# Nanobody mutations at a GspG C-terminal domain

A phenylalanine at the very end of the target chain marks this site, alongside a helix bearing charged, polar and aromatic side chains. The target is a type II secretion system protein GspG C-terminal domain-containing protein from Candidatus Woykebacteria, and the binder is a 121-residue nanobody.

Target sequence: MIVVAMIGLLASFGYSSYAQIQSQGTDSKRKTDLGQVKSSLELYYSVKNQYPASITWGSPVWLEGAYTYMKPVPQDPKFGLGSQPNYCYTTSGSPPSSYTLYANLENSNDKDIKTTATCLGKNYNYYITSPF

Starting nanobody: QVQLQESGGGLVQPGGSLRLSCAASGRTFGNSAMSWFRQAPGKEREFVATASWKGRYVFYADSVQGRFTVSRDNAKNTVYLQMNSLKPEDTAVYYCAIREKTEKKIRSTYWGQGTQVTVSS

Predicted starting complex, target first:
Amino acid sequence: MIVVAMIGLLASFGYSSYAQIQSQGTDSKRKTDLGQVKSSLELYYSVKNQYPASITWGSPVWLEGAYTYMKPVPQDPKFGLGSQPNYCYTTSGSPPSSYTLYANLENSNDKDIKTTATCLGKNYNYYITSPF
Amino acid sequence: QVQLQESGGGLVQPGGSLRLSCAASGRTFGNSAMSWFRQAPGKEREFVATASWKGRYVFYADSVQGRFTVSRDNAKNTVYLQMNSLKPEDTAVYYCAIREKTEKKIRSTYWGQGTQVTVSS
């Protein structure tokens, strides 16, 4: 019957659209997460006159002294569920005076994808930096 | 000695606008970032916005993205914060800060005295 063929076509089309929408939403969260971490890093610098040496991704709280910098610290939404790497953080300077934050975006057509960079032995295609 | 002077705070209704200014004096600043922070009573200081030396790289906290615009006039050593669509949760003392990329080991952040912004009906 034509109805069964039409249902099959609609189901296939719906599945493809759903998968693409999910990857865009996950990548949007990755970008938002890095932006929020960047805000916390600028607050941290305002208090400590340096950036932190490391970030503990997925921590329920990032607290130093009397200041709470994030609660919770994000992590990649698919970390530990497959091959997706967690976010990454590097610094330069001693003490740290600049940083780069990394995430791996899943949608290969995303306009924000950059030249592949390595952080702690893993590859990333999206990164943002300190003001310097 | 470096001094920062904020101005432009005041009382405004929700949905209104204010423009804050912060002038740095005492010397010429090169490769530097000027930033805005705010602190409401009983709360921790929070980041608002940063403008780089040439103003080409600007960054905003999520809570103000799309409503606030930071800009910088290097000839006047002044950073501006245009605050639009103000909400009661924007009520705070707003502080200006400047830091330079000159060395990795020193405390080179200078702070202003703050200017009060109050958003209430």

All structures and outcomes here come from computer prediction, and none is measured. Numbering is sequential along each chain and follows no antibody scheme. Mutations are always in the nanobody, and each mutant is built on and compared with the current lead, initially the starting design.

## 1. S32P and F59Y

Ser32 in CDR1 grazes target Phe132, while Phe59 in CDR2 rests against target Gly35, Lys38 and Ser39. Predicted affinity after S32P and F59Y is sharply reduced. No reliable complex emerges. Proline may distort CDR1, or the added hydroxyl may fit poorly against the helix.

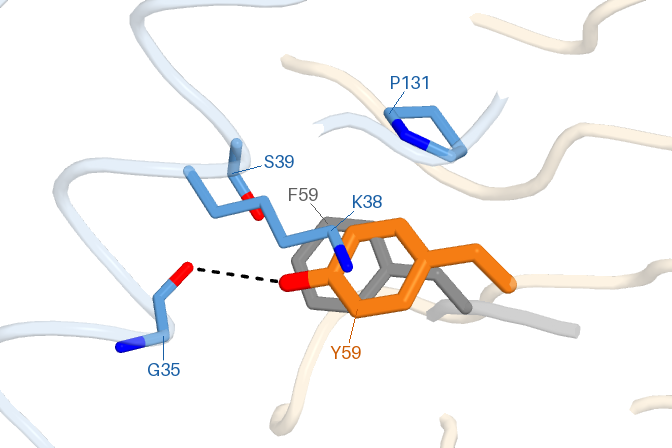
F59Y near target Gly35, Lys38, Ser39 and Pro131, with the old side chain gray, the new one orange and target residues blue. The close-ups each come from a single predicted structure, whose polar contacts are dashed; the discussion ignores those that don't recur across predictions.

## 2. K105S and R107S

Lys105 and Arg107 in CDR3 make no lasting target contact. With serine at both, predicted binding is stronger than that of the current lead. Ser105 brushes target Ser97, and Ser107 brushes target Tyr45. Such light contacts explain little, so the benefit may come from shedding positive charge or flexible bulk. Both mutations carry forward.

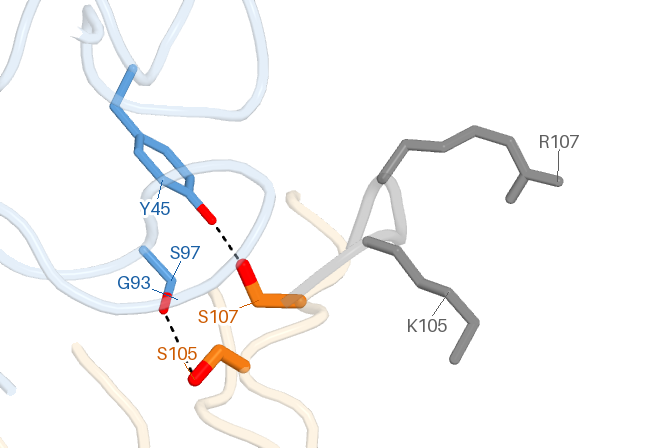
K105S and R107S near target Tyr45, Gly93 and Ser97, with the old binder laid onto the new pose.

## 3. R99K and S107R

Arg99 in CDR3 forms a salt bridge with target Glu42, hydrogen-bonds to target Tyr51 and lies against target Tyr45 and Phe132. Ser107 skims that same Tyr45. For R99K with S107R, the predicted effect on binding is strongly unfavorable. The mutant cannot be placed with confidence. Lysine lacks arginine's flat, multiply hydrogen-bonding tip, though the restored charge at 107 could also matter.

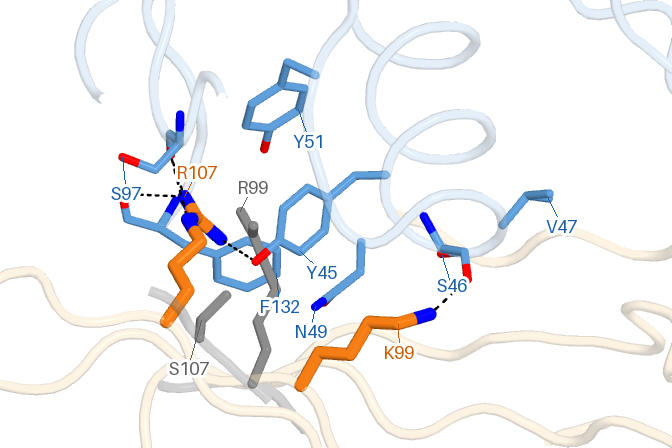
R99K and S107R with target residues including Tyr45, Tyr51 and Phe132.

## 4. K101Y and S105F

In CDR3, Lys101 leans on target Phe132 and Ser105 just reaches target Ser97. Modelled affinity after K101Y and S105F falls steeply. The binding arrangement is uncertain, perhaps because two new rings crowd or reshape the loop.

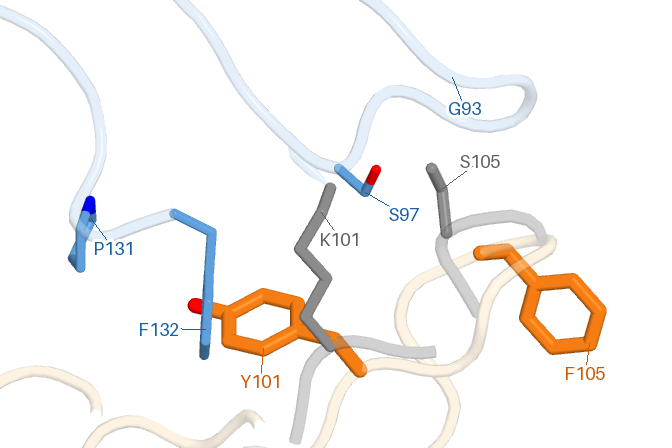
K101Y and S105F laid onto the earlier pose, near target Ser97, Pro131 and Phe132.

## 5. S52R and Y57W

In CDR2, Ser52 grazes target Pro131. Tyr57 sits against that proline and hydrogen-bonds to target Lys38 and the backbone of target Thr129. This mutant is predicted to bind far more weakly than the current lead. No dependable pose results. Tryptophan lacks the tyrosine hydroxyl, and arginine may be too large at 52.

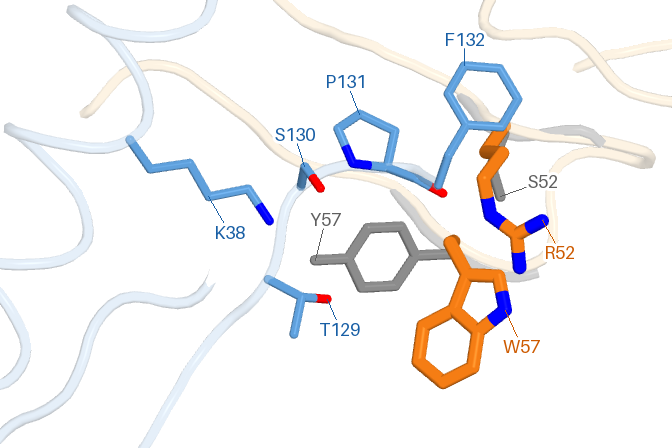
Y57W and S52R laid onto the earlier pose, near target Lys38, Thr129 and Pro131.

## 6. Y57R and R99G

Tyr57 spans target Lys38, Thr129 and Pro131, while Arg99 pairs with target Glu42 amid aromatic rings. The computed verdict on Y57R with R99G is strongly unfavorable. New contacts cannot be assigned, but glycine cannot supply the salt bridge, and arginine at 57 may repel target Lys38.

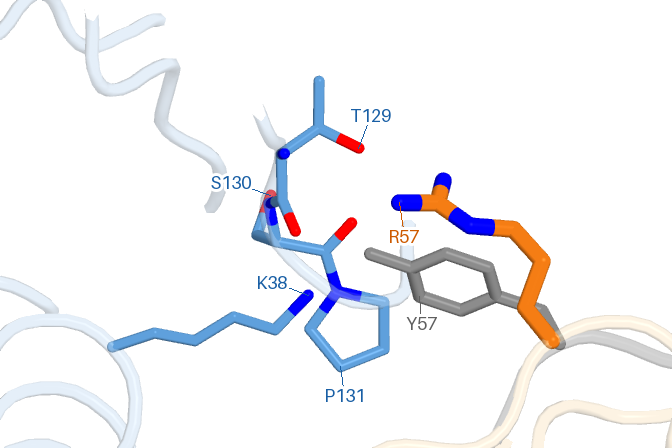
Y57R laid onto the earlier pose, near target Lys38, Thr129, Ser130 and Pro131.

## 7. N31H and T109K

Asn31 in CDR1 contacts target Phe132, and Thr109 in CDR3 hydrogen-bonds to target Asn49. Expected affinity after N31H and T109K is greatly reduced. Lys109 keeps the hydrogen bond, but His31 has no stable contact, and binder Arg45 stops packing against target Tyr67. Lost packing or added charge could be responsible.

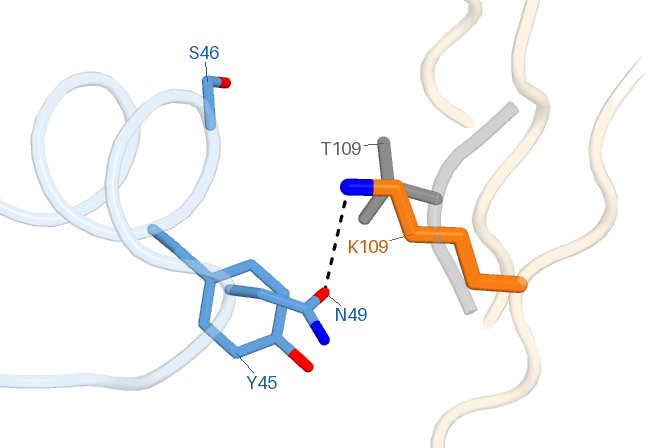
T109K beside target Tyr45, Ser46 and Asn49.

## 8. S52L and K101G

Ser52 lightly meets target Pro131, and Lys101 rests on target Phe132. With S52L and K101G, modelled binding is much weaker than the current lead's. The nanobody finds no convincing placement. Leucine may crowd the proline, while glycine removes a packing side chain and may loosen CDR3.

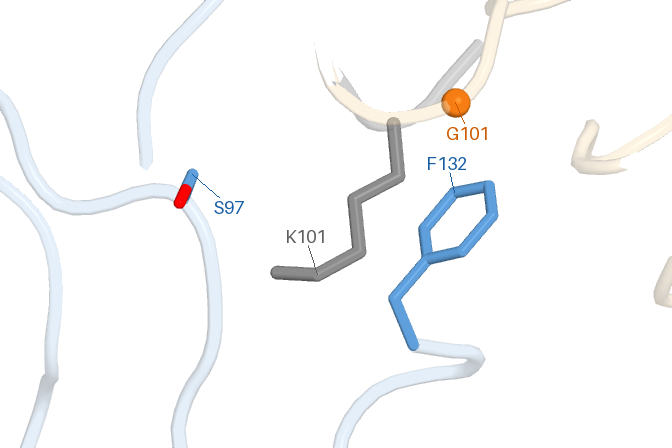
K101G laid onto the earlier pose, near target Ser97 and Phe132.

## 9. Y57W and T109K

Tyr57 hydrogen-bonds to target Lys38 and Thr129, and Thr109 to target Asn49. The prediction for Y57W with T109K is strongly unfavorable. There is no trustworthy complex to inspect. Losing the tyrosine hydroxyl is a plausible cause, but each mutation has already appeared in a poor mutant, and neither is isolated.

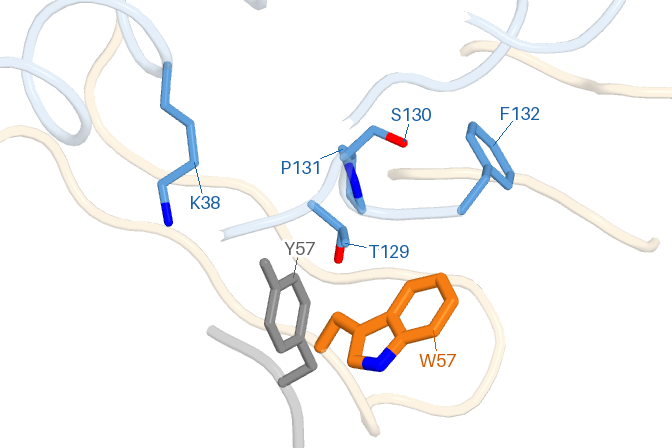
Y57W with target residues including Lys38, Thr129 and Pro131.

## 10. K101R and S105R

Lys101 lies against target Phe132, and Ser105 brushes target Ser97. Predicted affinity with arginine at both is reduced. Arg101 preserves the packing, while Arg105 finds no steady partner. This fits the idea that positive charge is unhelpful at 105, although the mutation at 101 may contribute.

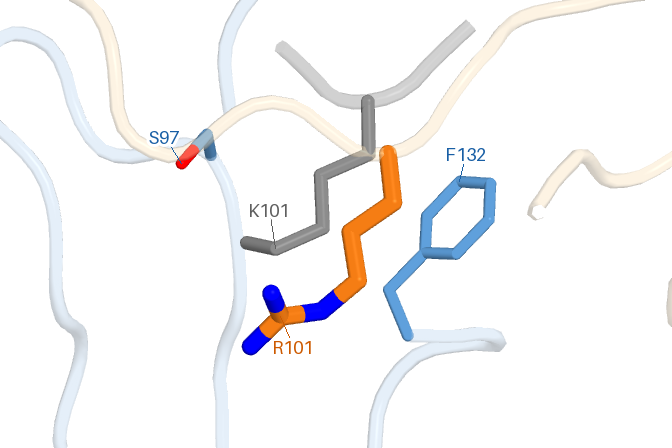
K101R beside target Ser97 and Phe132.

## 11. T50W and F59V

In CDR2, Thr50 skims target Pro131, and Phe59 covers target Gly35, Lys38 and Ser39. The T50W and F59V mutant is expected to bind far more weakly than the current lead. Its pose is unresolved. Tryptophan may overfill the space by the proline, and valine may cover too little of the helix.

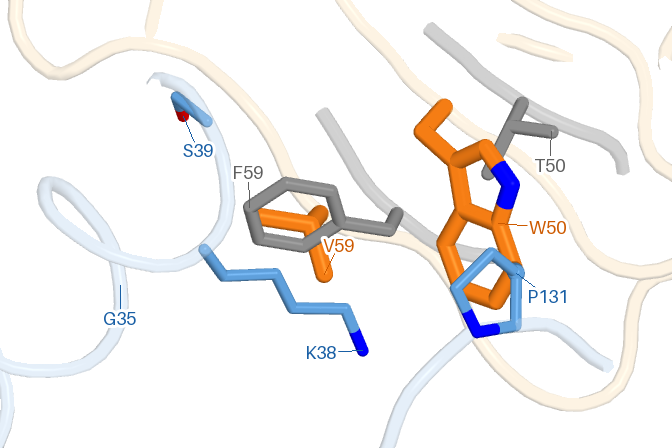
F59V and T50W near target Gly35, Lys38, Ser39 and Pro131.

## 12. S32A and T109S

Ser32 grazes target Phe132, and Thr109 hydrogen-bonds to target Asn49. The predicted effect of S32A with T109S is favorable. Ala32 keeps its light touch, Ser109 only brushes target Tyr45 and Asn49, and binder Ala33 gains packing against target Pro131. A slight settling of CDR1 may outweigh the lost hydrogen bond, though neither mutation can be credited alone. Both join the current lead.

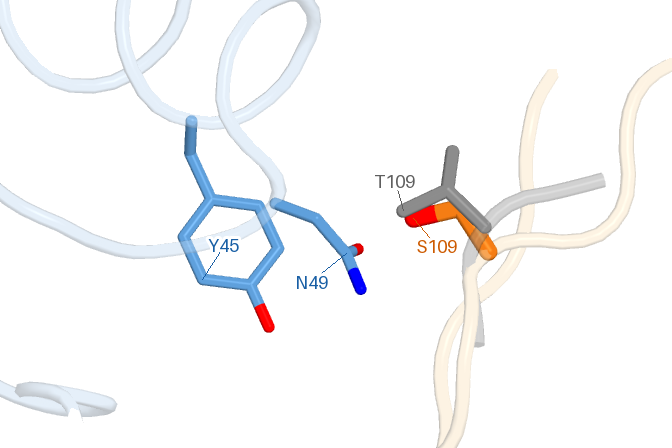
T109S beside target Tyr45 and Asn49.

## 13. Y57N and K101Y

Tyr57 retains its hydrogen bonds and now lies against target Ser130 and Pro131, while Lys101 meets target Phe132. Computed affinity after Y57N and K101Y drops sharply. No reliable arrangement appears. Asparagine is probably too short to replace the tyrosine, and a ring may fit poorly at 101.

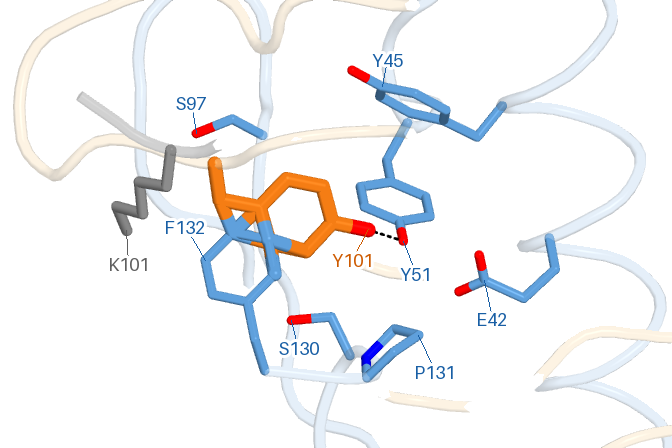
K101Y with target residues including Tyr45, Pro131 and Phe132.

## 14. R99H and S109T

Arg99 engages target Glu42, Tyr45, Tyr51 and Phe132, while Ser109 skims target Tyr45 and Asn49. With R99H and S109T, predicted binding is far weaker than the current lead's. The pose is uncertain. Since earlier leads accommodate Thr109, suspicion falls on histidine, which is shorter than arginine and mostly uncharged.

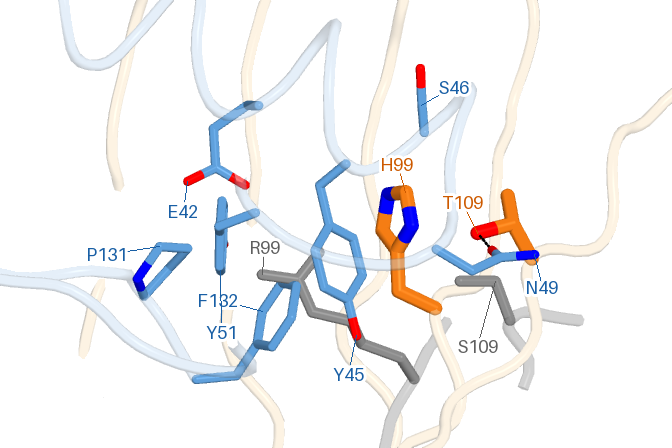
R99H and S109T near target Glu42, Tyr45, Asn49, Tyr51 and Phe132.

## 15. A32S and R99K

Ala32 just reaches target Phe132, and Arg99 links target Glu42 with the surrounding aromatics. The modelled effect of A32S with R99K is strongly unfavorable. Yet Ser32 still grazes the ring, and Lys99 keeps arginine's partners and adds target Pro131. Binder Arg45 loses its packing against target Tyr67. These contacts hardly explain so large a drop, which may reflect arginine's shape as well as the reversal at 32.

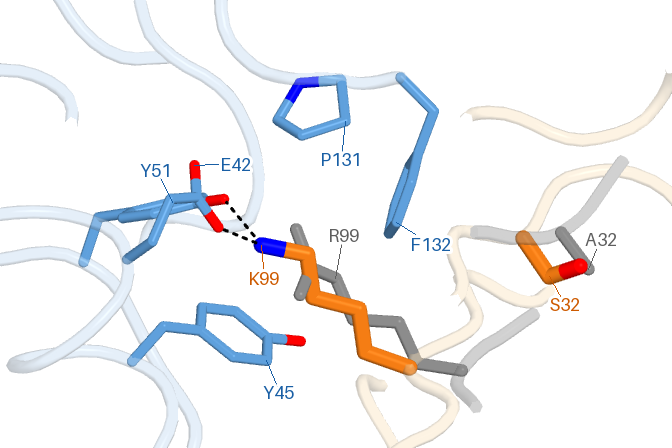
R99K and A32S near target Glu42, Tyr45, Tyr51, Pro131 and Phe132.

## 16. A32T and S109Y

Ala32 lightly touches target Phe132, as Ser109 does target Tyr45 and Asn49. Predicted affinity after A32T and S109Y is about unchanged, so the current lead stays. Thr32 keeps the light touch, and Tyr109 settles against target Tyr45 and Ser46. Hydrogen bonds appear from the binder's Ser107 backbone to target Tyr45 and from binder Ser108 to target Asn49. Binder Ala33 loses its packing against target Pro131, possibly offsetting these gains.

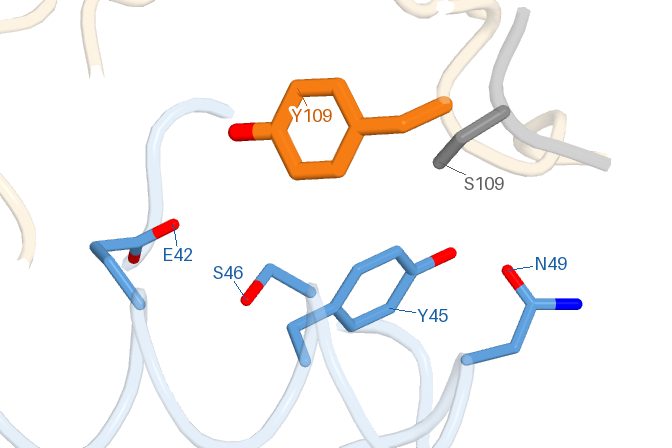
S109Y beside target Glu42, Tyr45, Ser46 and Asn49.

## 17. R99V and E100M

Arg99 holds the salt bridge to target Glu42, and its CDR3 neighbour Glu100 grazes target Phe132. The R99V and E100M mutant is predicted to bind much more weakly than the current lead. No credible complex emerges, plausibly because valine offers neither arginine's charge nor its reach. Methionine's share is unknown.

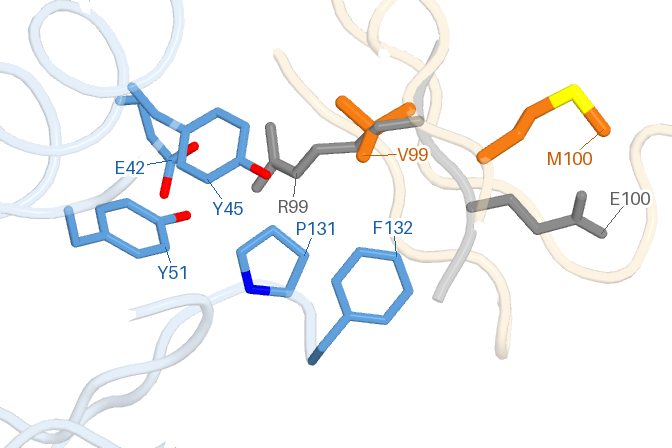
R99V and E100M laid onto the earlier pose, near target Glu42, Tyr45, Tyr51 and Phe132.

## The best design and what the predictions favor

Mutant 12 is the best overall, carrying S32A, K105S, R107S and T109S. Its interface is modelled with confidence, and its predicted binding is stronger than that of the starting design.

Final nanobody: QVQLQESGGGLVQPGGSLRLSCAASGRTFGNAAMSWFRQAPGKEREFVATASWKGRYVFYADSVQGRFTVSRDNAKNTVYLQMNSLKPEDTAVYYCAIREKTEKSISSSYWGQGTQVTVSS

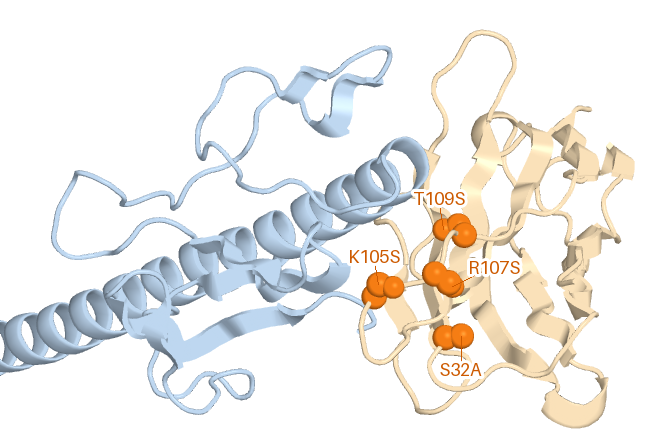
The whole final complex, with the target pale blue, the binder pale orange and the side chains that differ from the start as orange spheres.

The predictions favor a binder that covers both the target's helix and its C-terminal tail. Arginine at 99 joins them, pairing with target Glu42 among Tyr45, Tyr51 and Phe132. Tyrosine at 57 supplies a ring for target Pro131 and hydrogen bonds for target Lys38 and Thr129. Phenylalanine at 59 covers the helix, while binder Asn31, Ala33 and Lys101 surround target Phe132. Every mutant replacing residue 57, 59 or 99 fares far worse, although each also carries a second mutation.

The framework contributes too, through positions left unmutated. Binder Phe37, Phe47 and Trp111 lay aromatic rings against the helix, Glu44 and Arg45 meet target Tyr67, and Asp62 hydrogen-bonds to target Gln36.

The predicted gains come at the rim, from serines at 105 and 107 together and from Ala32 paired with Ser109. Thr32 with Tyr109 is tolerated, but its added contacts bring no clear advantage. With the caution that paired mutations share the blame, the predictions argue against positive charge at 105, 107 or 109, bulky residues at 50 or 52, proline at 32, and tyrosine or glycine at 101.